The surface this nanobody covers is a stretch of β-strand and the helices beside it, rich in arginines and dotted with aromatic side chains. It belongs to a NIPSNAP family protein from an unclassified Amycolatopsis.

Target sequence: MITCVVDYVIDPAKITEFERFAHAWMRLVAREGGAHHGYFLPAEGASDEARALFSFESLAAYEQYRALFGVDPEFIAADRIRDESGCVVRYRRTFLRPLLPDDD

Starting nanobody: QVQLVESGGGSVQAGGSLRLSCAASGKTLIIEAMGWFRQAPGKEREGVAALYTGDGKTYYADSVKGRFTVSLDNAKNTVYLQMNSLKPEDTALYYCAATSYYYPDTLNPKNYDYWGQGTQVTVSA

In silico complex, binder last:
């Protein structure tokens, strides 16, 4: 299992548009067999930092999901929310190995 | 660390063509965008052509649209710039650049983390 962390800088004036983008993207990850762990929005501290976490069974599964970017109509529609609103100033992806607590 | 190595520069007469290439190597970082920038003597570095590596969308400066084509070979981490119908005003030092961040403005040189040493393109009248 591999976890993708996306660190966003957003335009705080466009938080509503960012939320629409986030909801669309959470559904797309789930559609493609990923587990989305949520978007985490500004609360205290910096007003423009957000984070998303989602996992796939492997990098190969992630690459199959990634291959839909720019091709699949629903992925294109989700990207338009970001592109037309300008809600995302920048982002960066990191891939991590999850180390989760035991359920006892 | 990412290292970028440009090749393909040279001299050509106006109306001619050149193809630049830039191979990225080094320890793996996720590259979100790659592109070509240029700087003529006494001028600021400007964006020429760039693309996002994920969806393959391309972006061009107005001065080169229809004449230049940027493309990517993901398997080789190599970006190309096909330059057709070259003009004397295209004369510049051409740089390859890459970034690990997504930015909406792919042609802004301030958004790029890694830079090649540049390859000279000279277009004579």
């Amino acid at each position: 299992m591999i976890t993708c962390v996306v660190d966003y800088v957003i335009d705080p004036a466009k938080i509503t548009e960012f939320e629409r983008f986030a909801h669309a993207w959470m559904r797309l990850v789930a559609r493609e067999g990923g587990a989305h762990h949520g978007y985490f929005l500004p609360a205290e501290g910096a007003s423009d930092e957000a984070r998303a976490l989602f996992s796939f069974e492997s990098l190969a599964a992630y690459e199959q999901y990634r291959a839909l970017f720019g091709v699949d109509p629903e992925f294109i529609a989700a990207d338009r929310i970001r592109d037309e609103s300008g809600c995302v100033v920048r982002y960066r992806r990191t891939f991590l190995r999850p180390l989760l607590p035991d359920d006892d | 660390q990412v290292q970028l190595v440009e090749s393909g520069g040279g001299s050509v007469q106006a109306g001619g063509s050149l193809r630049l290439s830039c191979a990225a190597s080094g320890k793996t970082l996720i590259i979100e965008a790659m592109g070509w920038f240029r700087q003529a003597p006494g001028k600021e570095r400007e964006g020429v052509a760039a693309l996002y590596t994920g969806d393959g969308k391309t972006y061009y400066a107005d001065s080169v649209k229809g004449r230049f084509t940027v493309s990517l070979d993901n398997a080789k981490n190599t970006v190309y710039l096909q330059m057709n119908s070259l003009k004397p005003e295209d004369t510049a030092l051409y740089y390859c650049a890459a970034t690990s961040y997504y930015y909406p403005d792919t042609l802004n040189p301030k958004n790029y983390d890694y830079w090649g040493q540049g390859t000279q393109v000279t277009v004579s009248a």

Residues are numbered sequentially along each chain, not by an antibody scheme. Every structure and outcome here comes from comparing computed models, and nothing is measured.

## Design 1: Y to T at position 102

The binder's Y102, in CDR3, hydrogen-bonds to the target's R82, rests against R82, V88 and Y91, and pairs backbones with Y91. With threonine installed, the nanobody is predicted to be a far poorer binder. The model cannot place it reliably on the target, perhaps because threonine is too small to fill the ring's space.

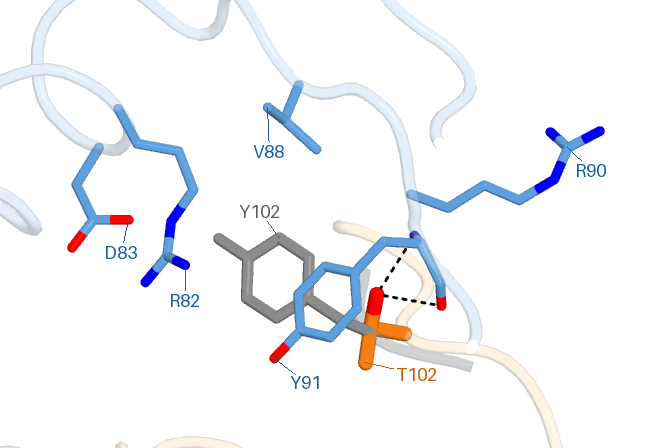
Y to T at position 102, with the old side chain gray, the new one orange, and the target's R82, V88 and Y91 blue. Each close-up shows one of several predicted models, with close polar atoms joined by dashes; the text counts only contacts that most of the models share.

## Design 2: E to V at position 32

E32, in CDR1, forms salt bridges with the target's R66 and R93. The valine variant performs far worse in prediction than the best design so far. No trustworthy binding arrangement emerges, probably because these arginines lose their negative partner.

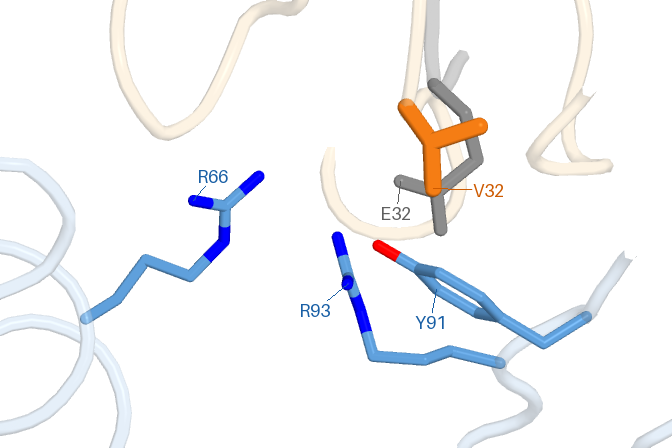
E to V at position 32, near the target's R66, Y91 and R93.

## Design 3: Y to F at position 102

This substitution removes only the hydroxyl from the tyrosine lying against the target's R82, V88 and Y91. The predicted result is a large loss. Phenylalanine keeps the backbone pairing and touches R82 and Y91, but loses the R82 hydrogen bond and the V88 contact. Its shorter reach may be the problem.

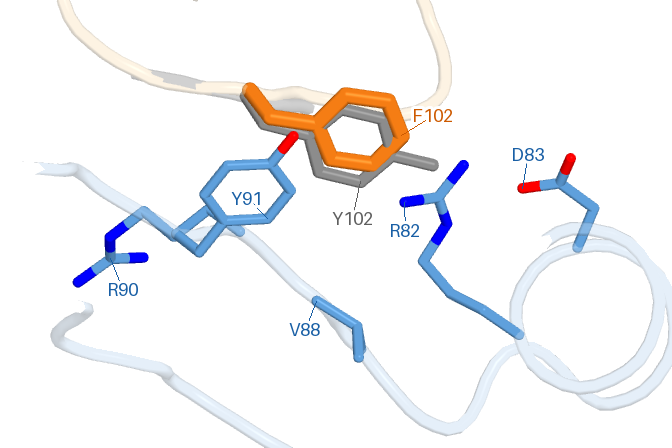
Y to F at position 102, among the target's R82, V88 and Y91.

## Design 4: S to Q at position 100

S100, in CDR3, only grazes the target's Y91 and R92. With glutamine, the binder likely ranks alongside the best design so far, which keeps its serine. The longer side chain merely brushes the same residues, apparently finding no new partner.

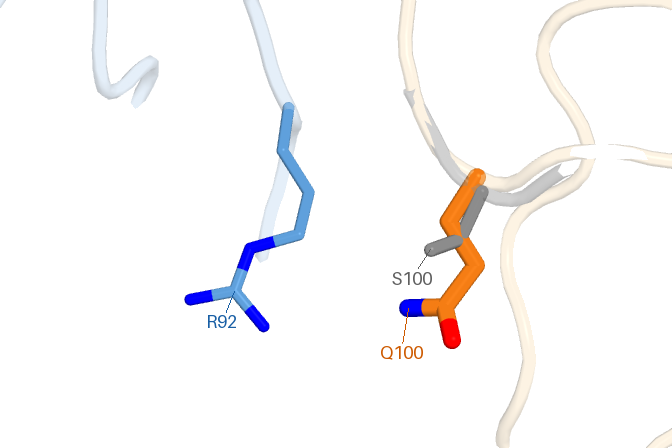
S to Q at position 100, beside the target's R92.

## Design 5: Y to H at position 102

A smaller, polar ring replaces the tyrosine that spans the target's R82, V88 and Y91. This hurts predicted binding. Histidine keeps its hold on Y91 and adds a hydrogen bond there, but seems too short for R82 and V88. That extra bond might explain why it suffers less than phenylalanine.

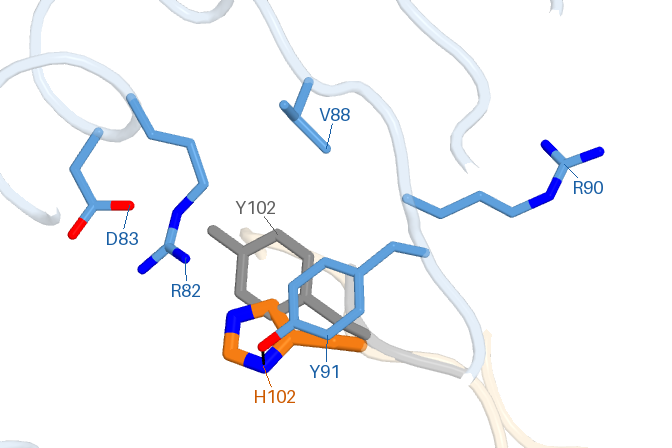
Y to H at position 102, with the target's R82, V88 and Y91.

## Design 6: T to M at position 53

T53, in CDR2, sits just within reach of the target's R66. Methionine severely compromises predicted affinity, and the model finds no convincing complex. So light a contact does not explain the loss, though a longer side chain might crowd R66.

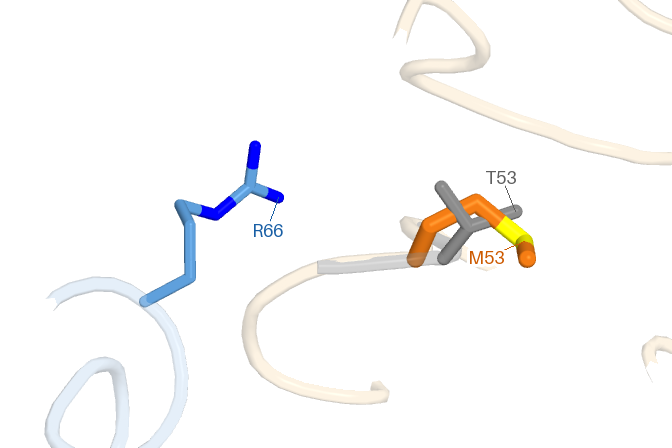
T to M at position 53, next to the target's R66.

## Design 7: D to Y at position 55

D55, in CDR2, leans on the target's F69 and lies near its similarly charged D79. With tyrosine installed, the nanobody is expected to be an inferior binder. The F69 contact survives and the charge pairing disappears, so the contacts leave this result unexplained.

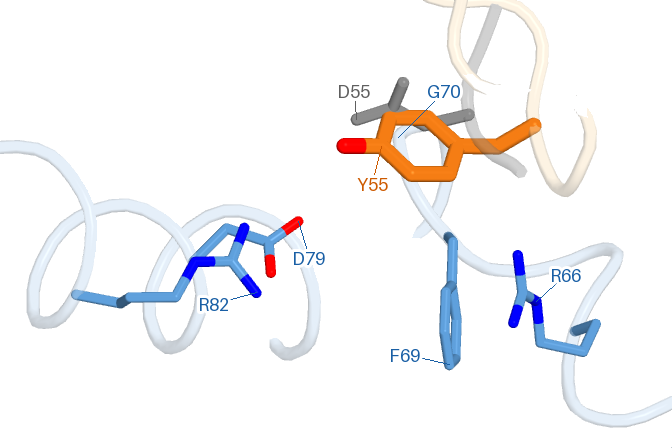
D to Y at position 55, near the target's F69 and D79.

## Design 8: E to D at position 32

This substitution shortens the acid that bridges the target's R66 and R93. The variant is predicted to perform far worse than the best design so far.

Both salt bridges persist, but the surroundings shift. The binder's L29 gains contacts with the target's R93 and F95, and its T53 bonds to R66, while its I30 leaves R93 and its Y101 leaves R90. The shorter acid may pull the loops out of position.

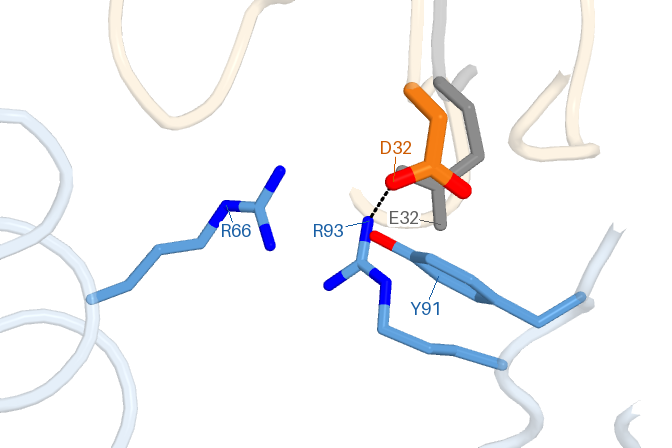
E to D at position 32, with the target's R66 and R93.

## Design 9: Y to W at position 101

Y101, in CDR3, lies against the target's R90 and R92 and hydrogen-bonds to R92. For tryptophan, the prediction is a loss. It adds contact with the target's Y91 but drops the hydrogen bond. The binder's E32 also loses its bridge to R66, and its Y102 loses V88, suggesting that the bulkier ring disturbs the wider fit.

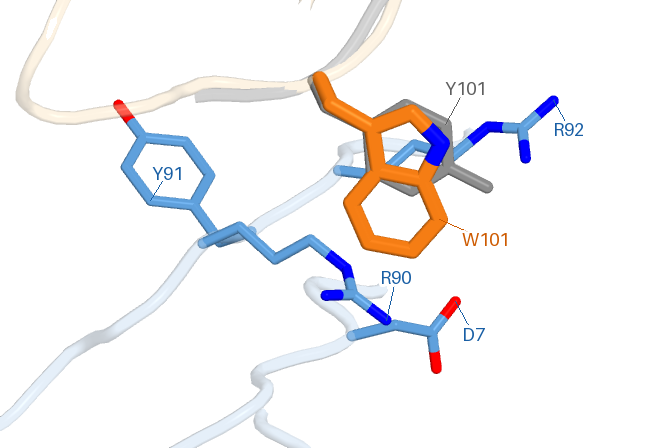
Y to W at position 101, against the target's R90, Y91 and R92.

## Design 10: Y to W at position 102

Here tryptophan replaces the tyrosine that bonds to the target's R82 and touches V88 and Y91. The binder likely ranks above the best design so far, and W102 is carried forward.

Tryptophan contacts R82, V88 and Y91 and keeps the backbone pairing, without a hydrogen bond to R82. That bond therefore looks dispensable. What tyrosine and tryptophan share is a side chain large enough to span this patch as far as V88.

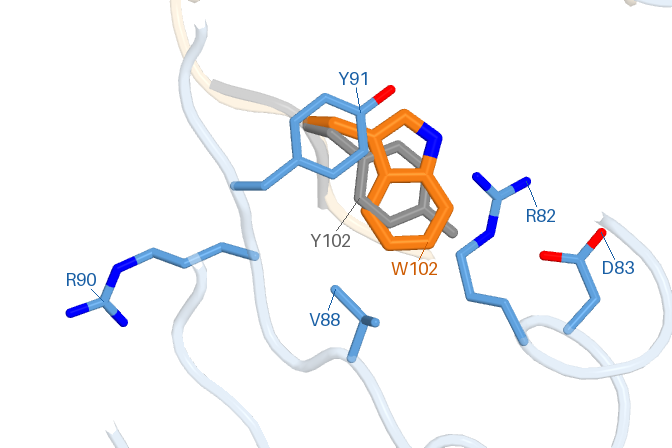
Y to W at position 102, among the target's R82, V88 and Y91.

## Design 11: I to K at position 31

I31, in CDR1, makes only glancing contact with the target's R93. Lysine weakens modelled binding relative to the W102 design. It finds no lasting partner, and its positive charge may be unwelcome near this arginine-rich surface.

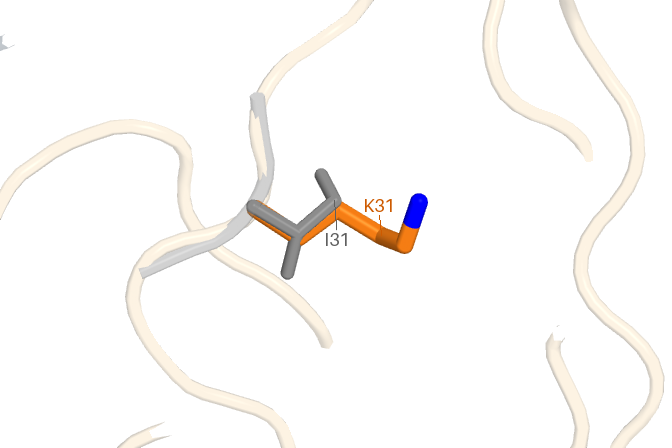
I to K at position 31, with no target residue close enough to draw.

## Design 12: P to W at position 104

P104, in CDR3, skims the target's V88 and V89. Tryptophan sharply reduces predicted affinity. It reaches the target's D83, but the binder's Y101 comes away from R90. Trading a rigid proline for a bulky ring plausibly reshapes the loop.

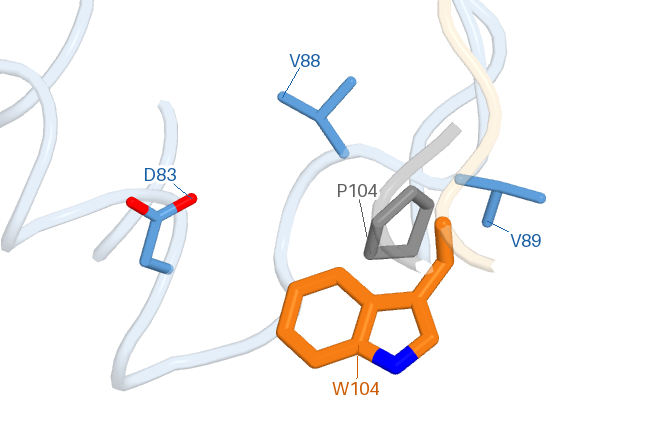
P to W at position 104, near the target's D83, V88 and V89.

## Design 13: G to Y at position 54

G54, in CDR2, lies at the fringe of the target's R66 and F69. With tyrosine installed, the nanobody is predicted to be an equivalent binder, and glycine stays. The ring settles against F69 and hydrogen-bonds to the target's R82. Those gains may be offset by losing glycine's backbone freedom.

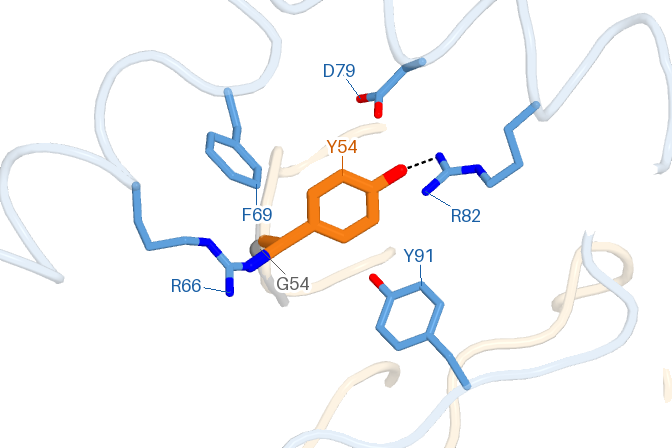
G to Y at position 54, with the target's R66, F69 and R82.

## Design 14: S to P at position 100

Proline replaces the serine that brushes the target's Y91 and R92. The variant performs on par with the best design so far in the models, and is not kept. Proline nestles against R92, but that contact seems to add little.

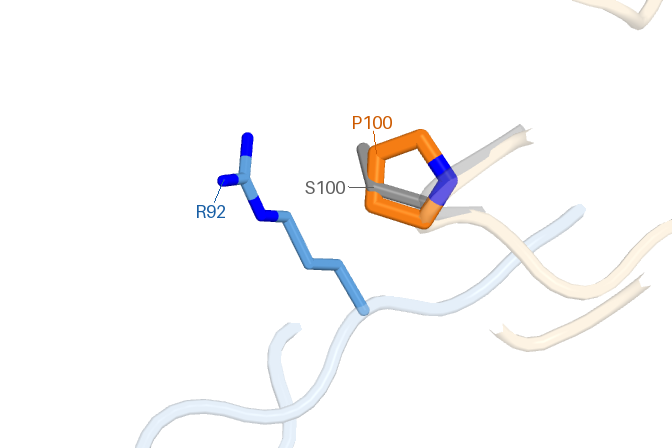
S to P at position 100, beside the target's R92.

## Design 15: I to L at position 30

I30, in CDR1, rests against the target's R93 and F95. The computed result for leucine is a gain, and L30 joins W102 in the best design so far.

Leucine touches the same residues, while the binder's neighboring L29 gains contact with the target's L59 and F95 and a backbone hydrogen bond to R93. Moving the side chain's branch away from the backbone may let CDR1 settle more snugly.

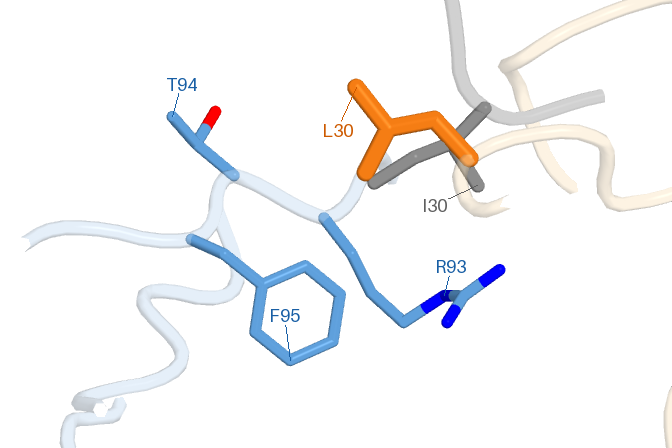
I to L at position 30, against the target's R93 and F95.

## Design 16: S to G at position 100

In the updated binder, S100 lightly touches the target's Y91, R92 and R93. With glycine, the binder likely ranks level with the best design so far, so serine remains. Faint contacts with Y91 and R92 persist, and this side chain appears to matter little.

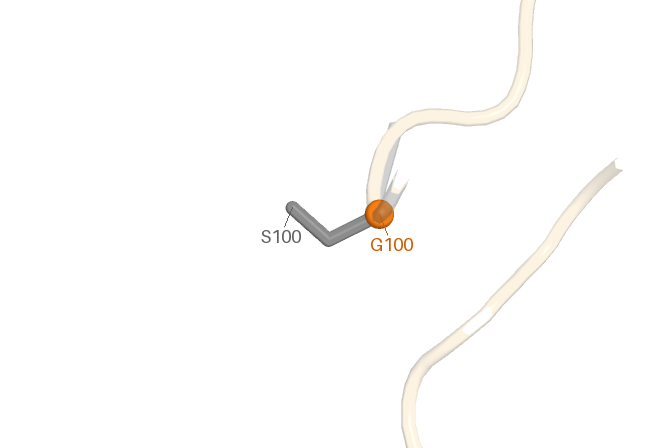
S to G at position 100, with no target residue close enough to draw.

## Design 17: G to P at position 54

The glycine bordering the target's R66 and F69 becomes the most constrained amino acid. This badly hurts predicted binding. Proline presses against both residues, but probably forces an awkward backbone shape on CDR2, which tyrosine need not do.

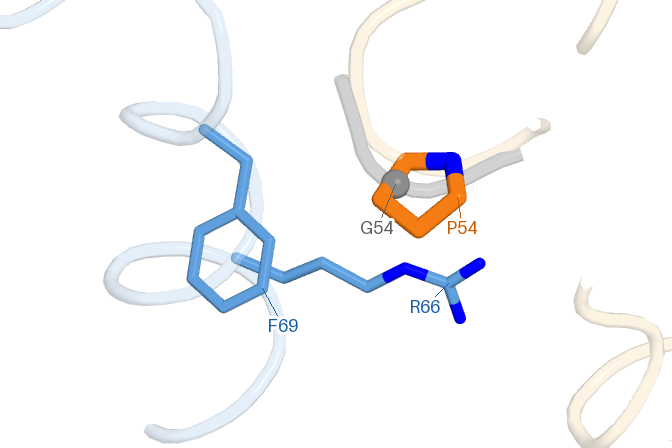
G to P at position 54, next to the target's R66 and F69.

## What this target wants

The best design overall is design 15, combining Y to W at position 102 with I to L at position 30. It is predicted to bind far better than the starting nanobody, with a confidently modelled interface.

Final sequence: QVQLVESGGGSVQAGGSLRLSCAASGKTLLIEAMGWFRQAPGKEREGVAALYTGDGKTYYADSVKGRFTVSLDNAKNTVYLQMNSLKPEDTALYYCAATSYWYPDTLNPKNYDYWGQGTQVTVSA

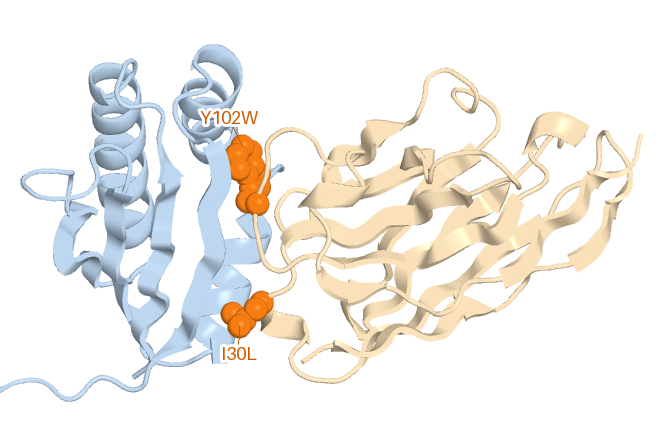
The final complex, with the target pale blue, the binder pale orange, and the substituted side chains at positions 30 and 102 as orange spheres.

The predictions favor a large aromatic at binder position 102, ideally tryptophan, spanning the target's R82, V88 and Y91 and pairing backbones with Y91. Position 101 prefers tyrosine to tryptophan against R90 and R92. In CDR1, they favor glutamate at position 32, where both charge and length seem to matter for R66 and R93, and leucine at position 30, joining L29 against the target's F95.

Position 100 tolerates every substitution tried, and position 54 accepts tyrosine without benefit. The models argue against smaller residues at 102, lysine at 31, methionine at 53, proline at 54, tyrosine at 55 and tryptophan at 104. Here, an added contact seems to help only when the rest of the interface stays in place.